Student: A loop glycine on Toxin HicA, with no side chain to cover it, lies beneath several residues of this nanobody. What surrounds it?

Target: MPKLRPEKPTEVIRKLRQLGFEGPFGGGRHPVMRRPQTGKKISVPMHKGQDLPIGTLRAILRAVGISIEEWAKL

Starting nanobody: ELQLVESGGGLVQAGGSLTVSCAASGRTSSIFLMGWSRQAPGKERELVAVITSVGYTDYADTVKGRFTISRDNAKNTLYLQMNSLKPEDTAMYYCAATRLGRYTLDYWGQGTQVTVSG

A model of the two together, with the target as the first chain:
């Protein structure tokens, strides 16, 4: 069973695009990804040179509705 | 290949309830997102509800509180329970699915008609 590891924001954005999200929209440290069919929005924190912490990733996966196993296949 | 077959449509009086079903067969192992869309005559197809493999749901505002999407992964079956039906819910209801790693609803059923009178 795969485990979550910290990931770079650019990799998270890439995976969200594979799940039908568009973006990032907005500037600054909290750009937003949006699922156009429902308007679902997910904020992806972007801090210079930092991976997203596991806690933040877990919240993103929950908001998307995807398992860790599925996320690891992206 | 993945096939989706809807059933359970029919005529129902306003204020009534109806459940439509969608059976998935073929290559079902990579289905991530399933959902229902509807199309009334002369209108564009609109997304009604989606459900992910882990049970996360999202609904169009027009059906929130009245419709419930659910999924039986063991049976590869998707359901839409529709309560408090209104004449404007009259439409062809389509089951749709997306495989993991795809970002569009790529698979569609043939549809089941729901007609709400009154």

Tutor: That is target Gly65, numbering each chain sequentially rather than by an antibody scheme. The binder's Phe32 in CDR1 rests on it, as do Thr52, Val54 and Tyr56 in CDR2. All structures and binding outcomes here are computed, with no experiment behind them.

Student: Call the best design so far the parent sequence. True or false: the Y103G design binds less tightly than it does.

Tutor: False; it is predicted to bind more tightly, and becomes the parent sequence. In CDR3, Tyr103 leans on target Gly20, whereas glycine makes a backbone-to-backbone hydrogen bond with target Gln18. Removing the ring may let the main chains approach.

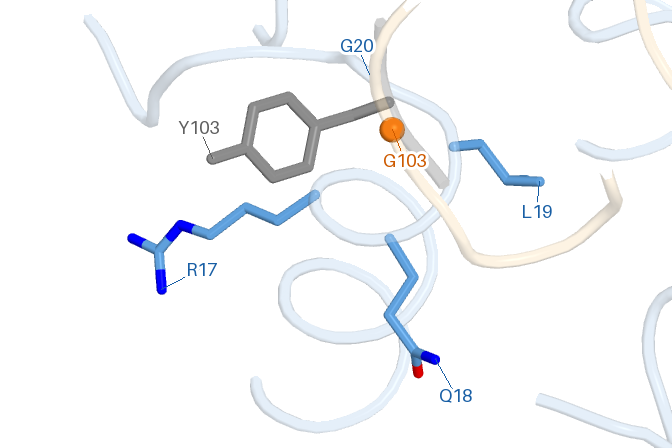
Y103G beside target Arg17 to Gly20, with the old side chain gray, the new residue orange and the target blue. Each close-up shows one of several predicted models, with close polar atoms joined by dashes; some don't hold up in repeat predictions, and the text doesn't count them.

Student: Does S53E improve binding, or is it a liability?

Tutor: It's a predicted liability. Ser53 in CDR2 hydrogen-bonds to target Glu70. Glutamate instead puts two negative charges together, and they probably repel.

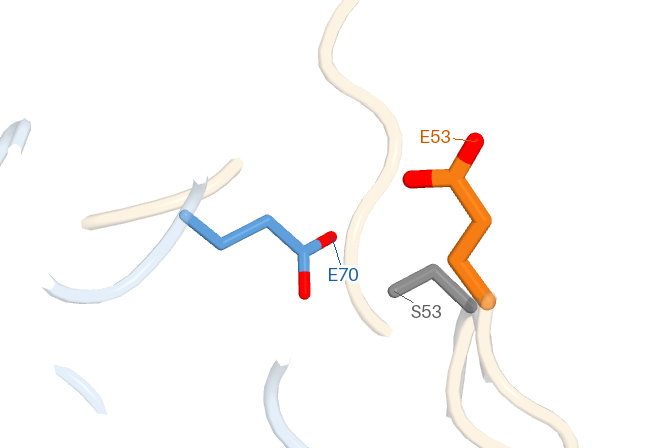
S53E beside target Glu70.

Student: Is it correct that S30G with Y56K outperforms the parent sequence?

Tutor: Correct, by a large predicted margin, and both swaps carry forward. Position 30 in CDR1 has no steady contact either way. Tyr56 hydrogen-bonds to target Lys40 and touches Gly65; lysine lies along target Ala63, Val64 and Gly65. That broader packing may outweigh the like charge of nearby Lys40, though neither swap is tested alone.

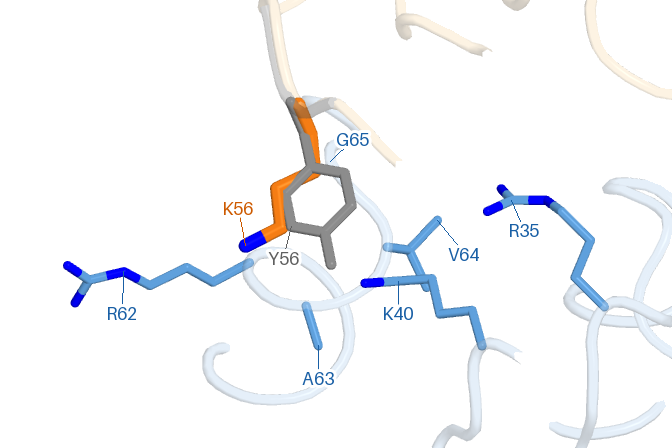
Y56K beside target Lys40 and Arg62 to Gly65.

Student: I only have budget for improvements. Does S53N with Y59F and G101R qualify?

Tutor: It doesn't; predicted binding drops sharply. Beforehand, Ser53 bonds to target Glu70, Tyr59 in CDR2 grazes target Thr38, and Gly101 in CDR3 brushes target Gln18 and Leu74. The new design cannot be placed reliably, so contacts offer no explanation.

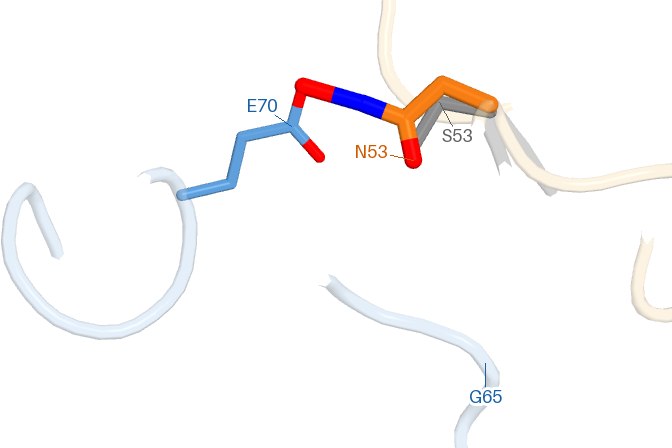
S53N beside target Gly65 and Glu70.

Student: Describe how the design with S53R, K56R and Y59L binds.

Tutor: More weakly than the parent sequence, as modelled. Arg53 turns the hydrogen bond with target Glu70 into a salt bridge. Arg56 bonds to target Arg62's backbone but nears its positive charge and leaves Ala63. Position 59 still just grazes target Thr38, while binder Phe32 loses target Gly65. No single swap can be blamed.

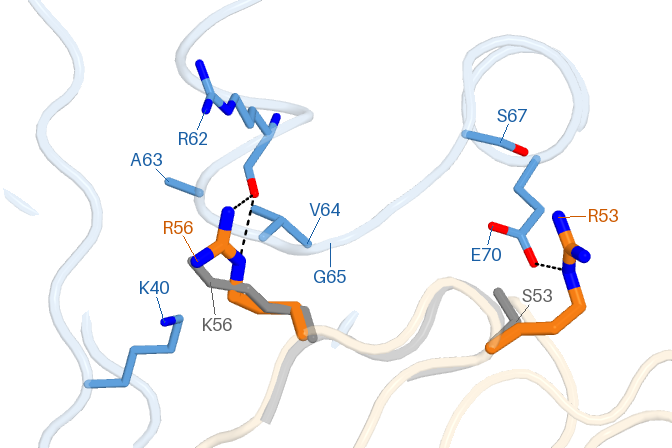
K56R and S53R beside target Arg62, Gly65 and Glu70.

Student: True or false: T52H binds less tightly than the parent sequence.

Tutor: True, far less tightly in the prediction. Thr52 hydrogen-bonds to target Gly65's backbone. Histidine bonds to target Arg35 and the Val64 backbone instead, while binder Asp58 loses its bond to target Thr38 and its packing on Lys40. Binder Phe32 also leaves Gly65, so the larger ring seems to unsettle its neighbours.

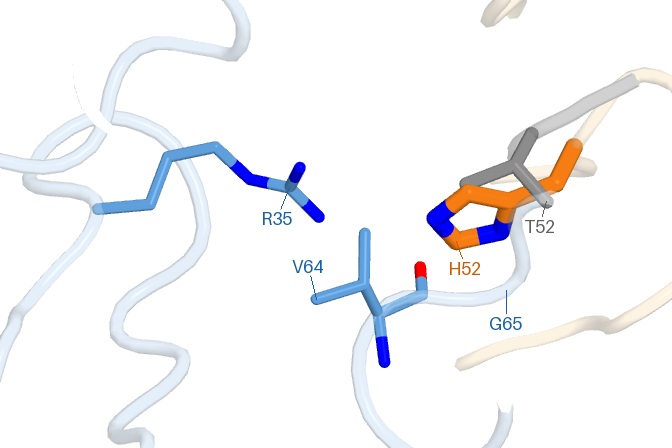
T52H beside target Arg35, Val64 and Gly65.

Student: Do K56Y, D58Y and G103F together help or hurt?

Tutor: They are expected to hurt badly. Asp58 in CDR2 forms a salt bridge with target Arg35 and a hydrogen bond with Thr38; tyrosine merely rests on Thr38. Tyr56 trades target Ala63 and Val64 for Arg62. Phe103 sits against target Gly20, without glycine's backbone bonds to Gln18 and Gly20. Any of these losses could contribute.

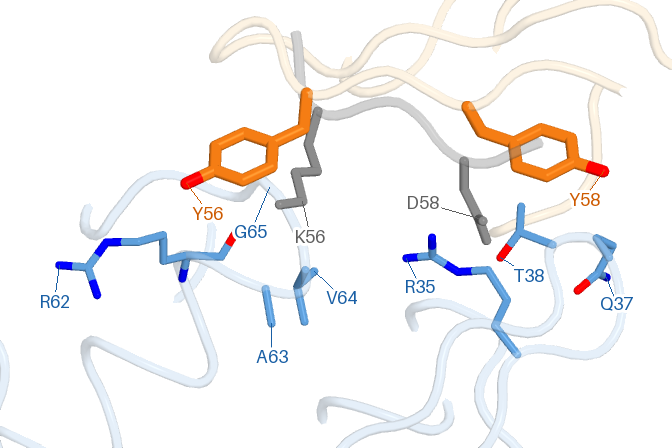
K56Y and D58Y beside target Arg35, Thr38, Arg62 and Gly65.

Student: Is it correct that D58E with G101Y outperforms the parent sequence?

Tutor: Incorrect; it is predicted to underperform. Glu58 keeps the links to target Arg35 and Thr38, and Tyr101 adds packing on target Lys73 and Leu74, plus a bond to Lys73's backbone. Binder Phe32 loses target Gly65, but otherwise the contacts don't explain the decline.

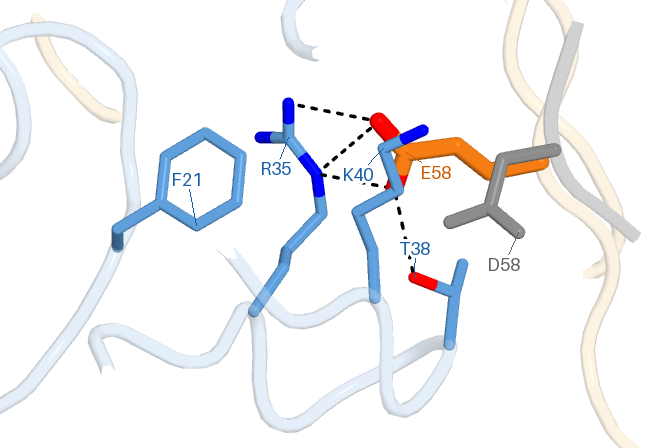
D58E beside target Arg35, Thr38 and Lys40.

Student: Does D58Y with G103Y earn a place in my budget?

Tutor: No; computed binding falls steeply. Tyr103 spreads over target Arg17, Gln18 and Gly20 and gains a hydrogen bond with Gln37, but glycine's backbone pairing disappears. So do Asp58's salt bridge and hydrogen bond, and the added surface apparently cannot compensate.

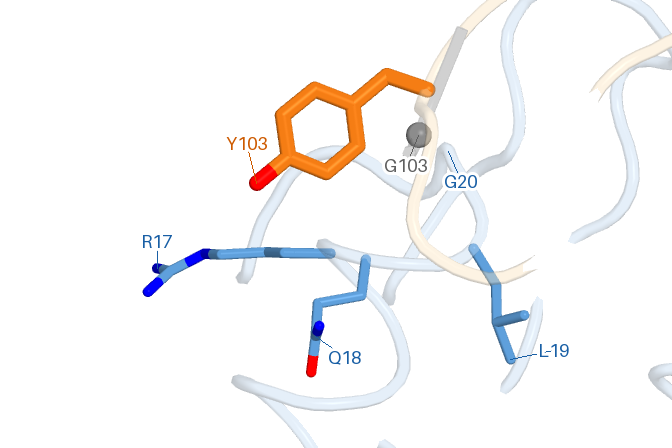
G103Y beside target Arg17 to Gly20.

Student: How does V50A with L100V compare with the parent sequence?

Tutor: Its modelled binding is much weaker. Leu100 in CDR3 nestles against target Glu70, Lys73 and Leu74, and the shorter valine misses Lys73. Ala50 in CDR2 gives up a faint touch on target Arg35, and binder Phe32 loses target Gly65 and Glu70. Trimming both side chains plausibly loosens the fit.

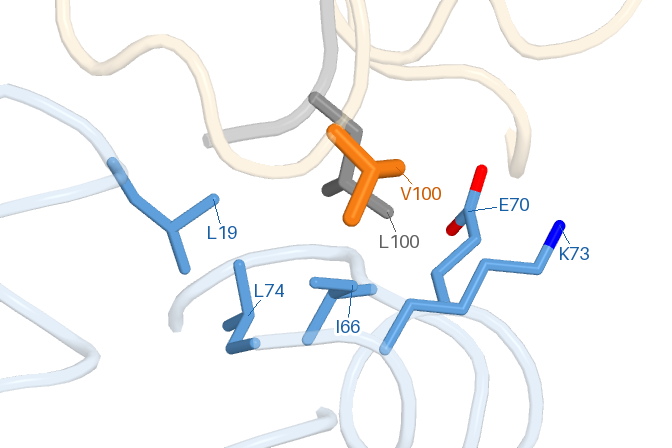
L100V beside target Glu70, Lys73 and Leu74.

Student: True or false: K56Q binds less tightly.

Tutor: True, according to the prediction. Glutamine hydrogen-bonds to the backbone of target Arg62, Ala63 and Gly65 but loses lysine's packing on Val64, and binder Phe32 leaves target Glu70. Packing here may matter more than extra hydrogen bonds.

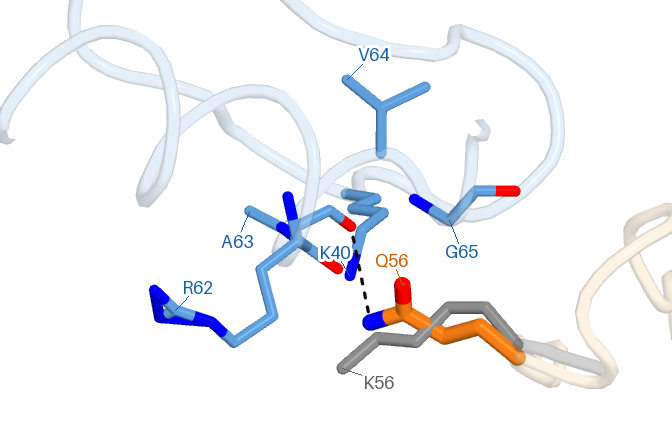
K56Q beside target Lys40 and Arg62 to Gly65.

Student: Is K56D with G103A an improvement or a liability?

Tutor: A liability, as computed. Asp56 gains a salt bridge with target Lys40 but abandons Ala63 and Val64. Ala103 keeps the backbone bond to target Gln18 and loses the one to Gly20. Complementary charge isn't enough to carry this pair.

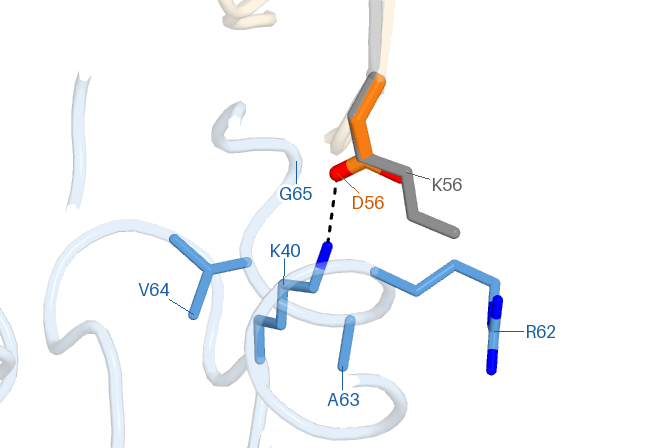
K56D beside target Lys40 and Arg62 to Gly65.

Student: Would it be correct to say D58N with R102E beats the parent sequence?

Tutor: Incorrect; predicted binding is far weaker. Neutral Asn58 loses the salt bridge to target Arg35 and only skims Thr38, which binder Val50 now touches. Position 102 in CDR3 brushes target Gln18 either way, and binder Phe32 loses target Glu70.

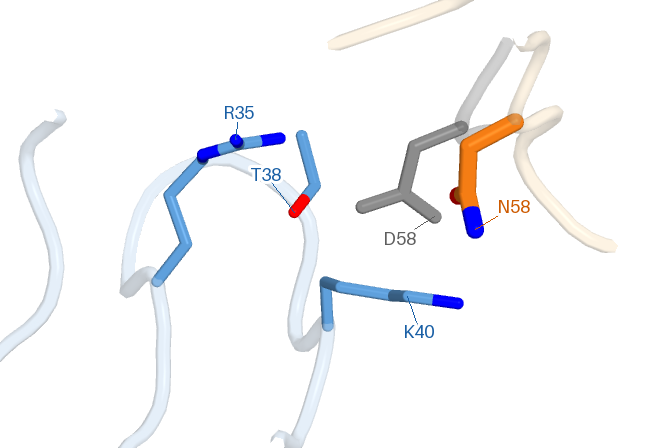
D58N beside target Arg35, Thr38 and Lys40.

Student: Does R102E alone qualify for my budget?

Tutor: It doesn't; expected binding goes down. The light touch on target Gln18 persists, though binder Phe32 again loses target Glu70, so the cause is unclear. The drop is smaller than with D58N included, which suggests that Asp58 matters in its own right.

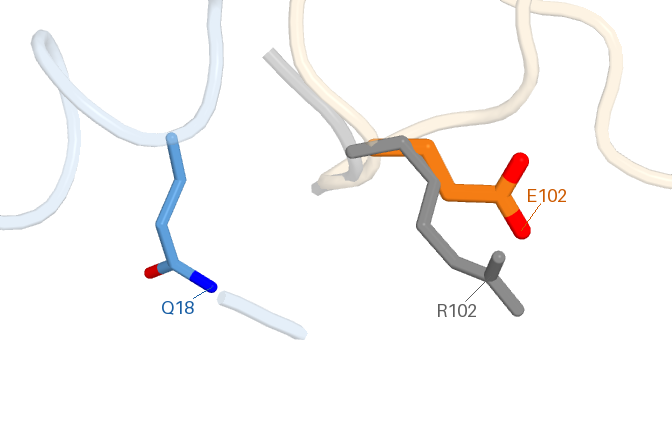
R102E beside target Gln18.

Student: Describe binding with K56M, G101N and G103W.

Tutor: It is predicted to be far weaker. Met56 retains only target Gly65, and Asn101, like glycine, hardly reaches the target. Trp103 replaces backbone bonds with packing on target Leu19, Gly20, Arg35 and Gln37. This fits aromatic bulk being unwelcome at 103, without isolating it.

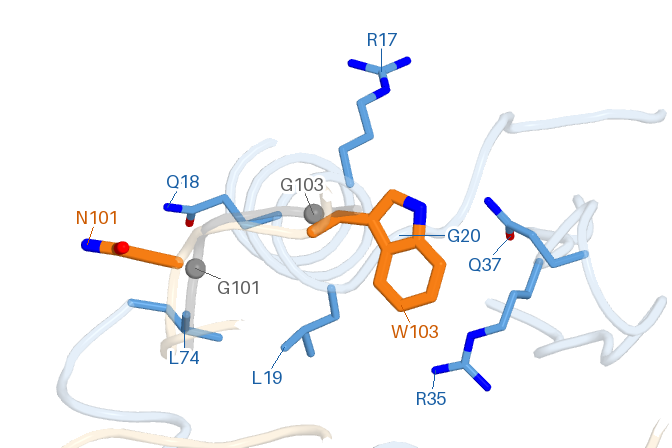
G103W and G101N beside target Gln18 to Gly20, Arg35, Gln37 and Leu74.

Student: True or false: V54Y binds less tightly than the parent sequence.

Tutor: True, as modelled. Valine touches target Gly65, and tyrosine extends to Ile66 and Ser67 as well. Binder Phe32 loses Gly65, however, so the rings may compete for space.

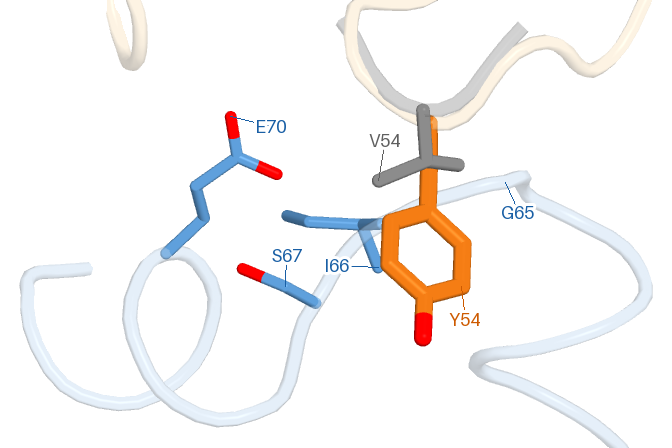
V54Y beside target Gly65, Ile66 and Ser67.

Student: Do S53T, G103P and T104R improve binding, or are they a liability?

Tutor: They improve predicted binding, and all are kept. Thr53 preserves the hydrogen bond to target Glu70 and adds packing against it. Pro103 loses glycine's backbone bonds and only skims target Arg17 to Gly20, while position 104 in CDR3 has no steady contact before or after. Threonine's extra methyl may help, but the credit cannot be divided.

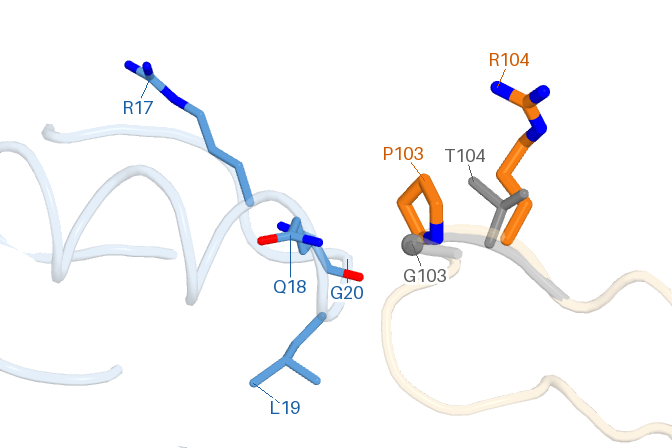
G103P and T104R with target Arg17 to Gly20.

Student: Which design is best overall?

Tutor: That last one, carrying S30G, S53T, Y56K, Y103P and T104R relative to the start. Its interface is confidently modelled, and its predicted binding is far better than the starting nanobody's.

Final sequence: ELQLVESGGGLVQAGGSLTVSCAASGRTSGIFLMGWSRQAPGKERELVAVITTVGKTDYADTVKGRFTISRDNAKNTLYLQMNSLKPEDTAMYYCAATRLGRPRLDYWGQGTQVTVSG

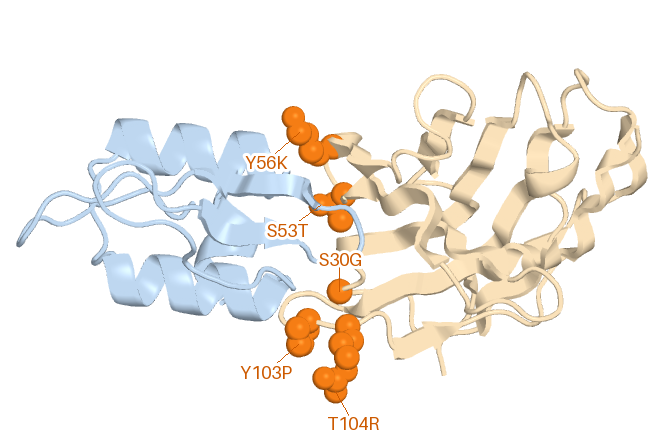
The final complex, with the target pale blue, the binder pale orange and side chains that differ from the start as orange spheres.

Student: So what does this target want from a binder?

Tutor: The predictions favor a close fit around target Gly65, supplied by the binder's aromatic Phe32, compact Thr52 and Val54, and long Lys56. They favor a small hydroxyl side chain at 53 for target Glu70, aspartate at 58 for target Arg35 and Thr38, and leucine at 100 to span target Glu70, Lys73 and Leu74. Near target Gln18, they prefer binder Arg102, which bonds through its backbone, followed by glycine or proline.

They disfavor glutamate at 53 or 102, aromatic rings at 52, 54 or 103, and removing the charge at 58. New contacts deserve suspicion when they come at the expense of binder Phe32's packing.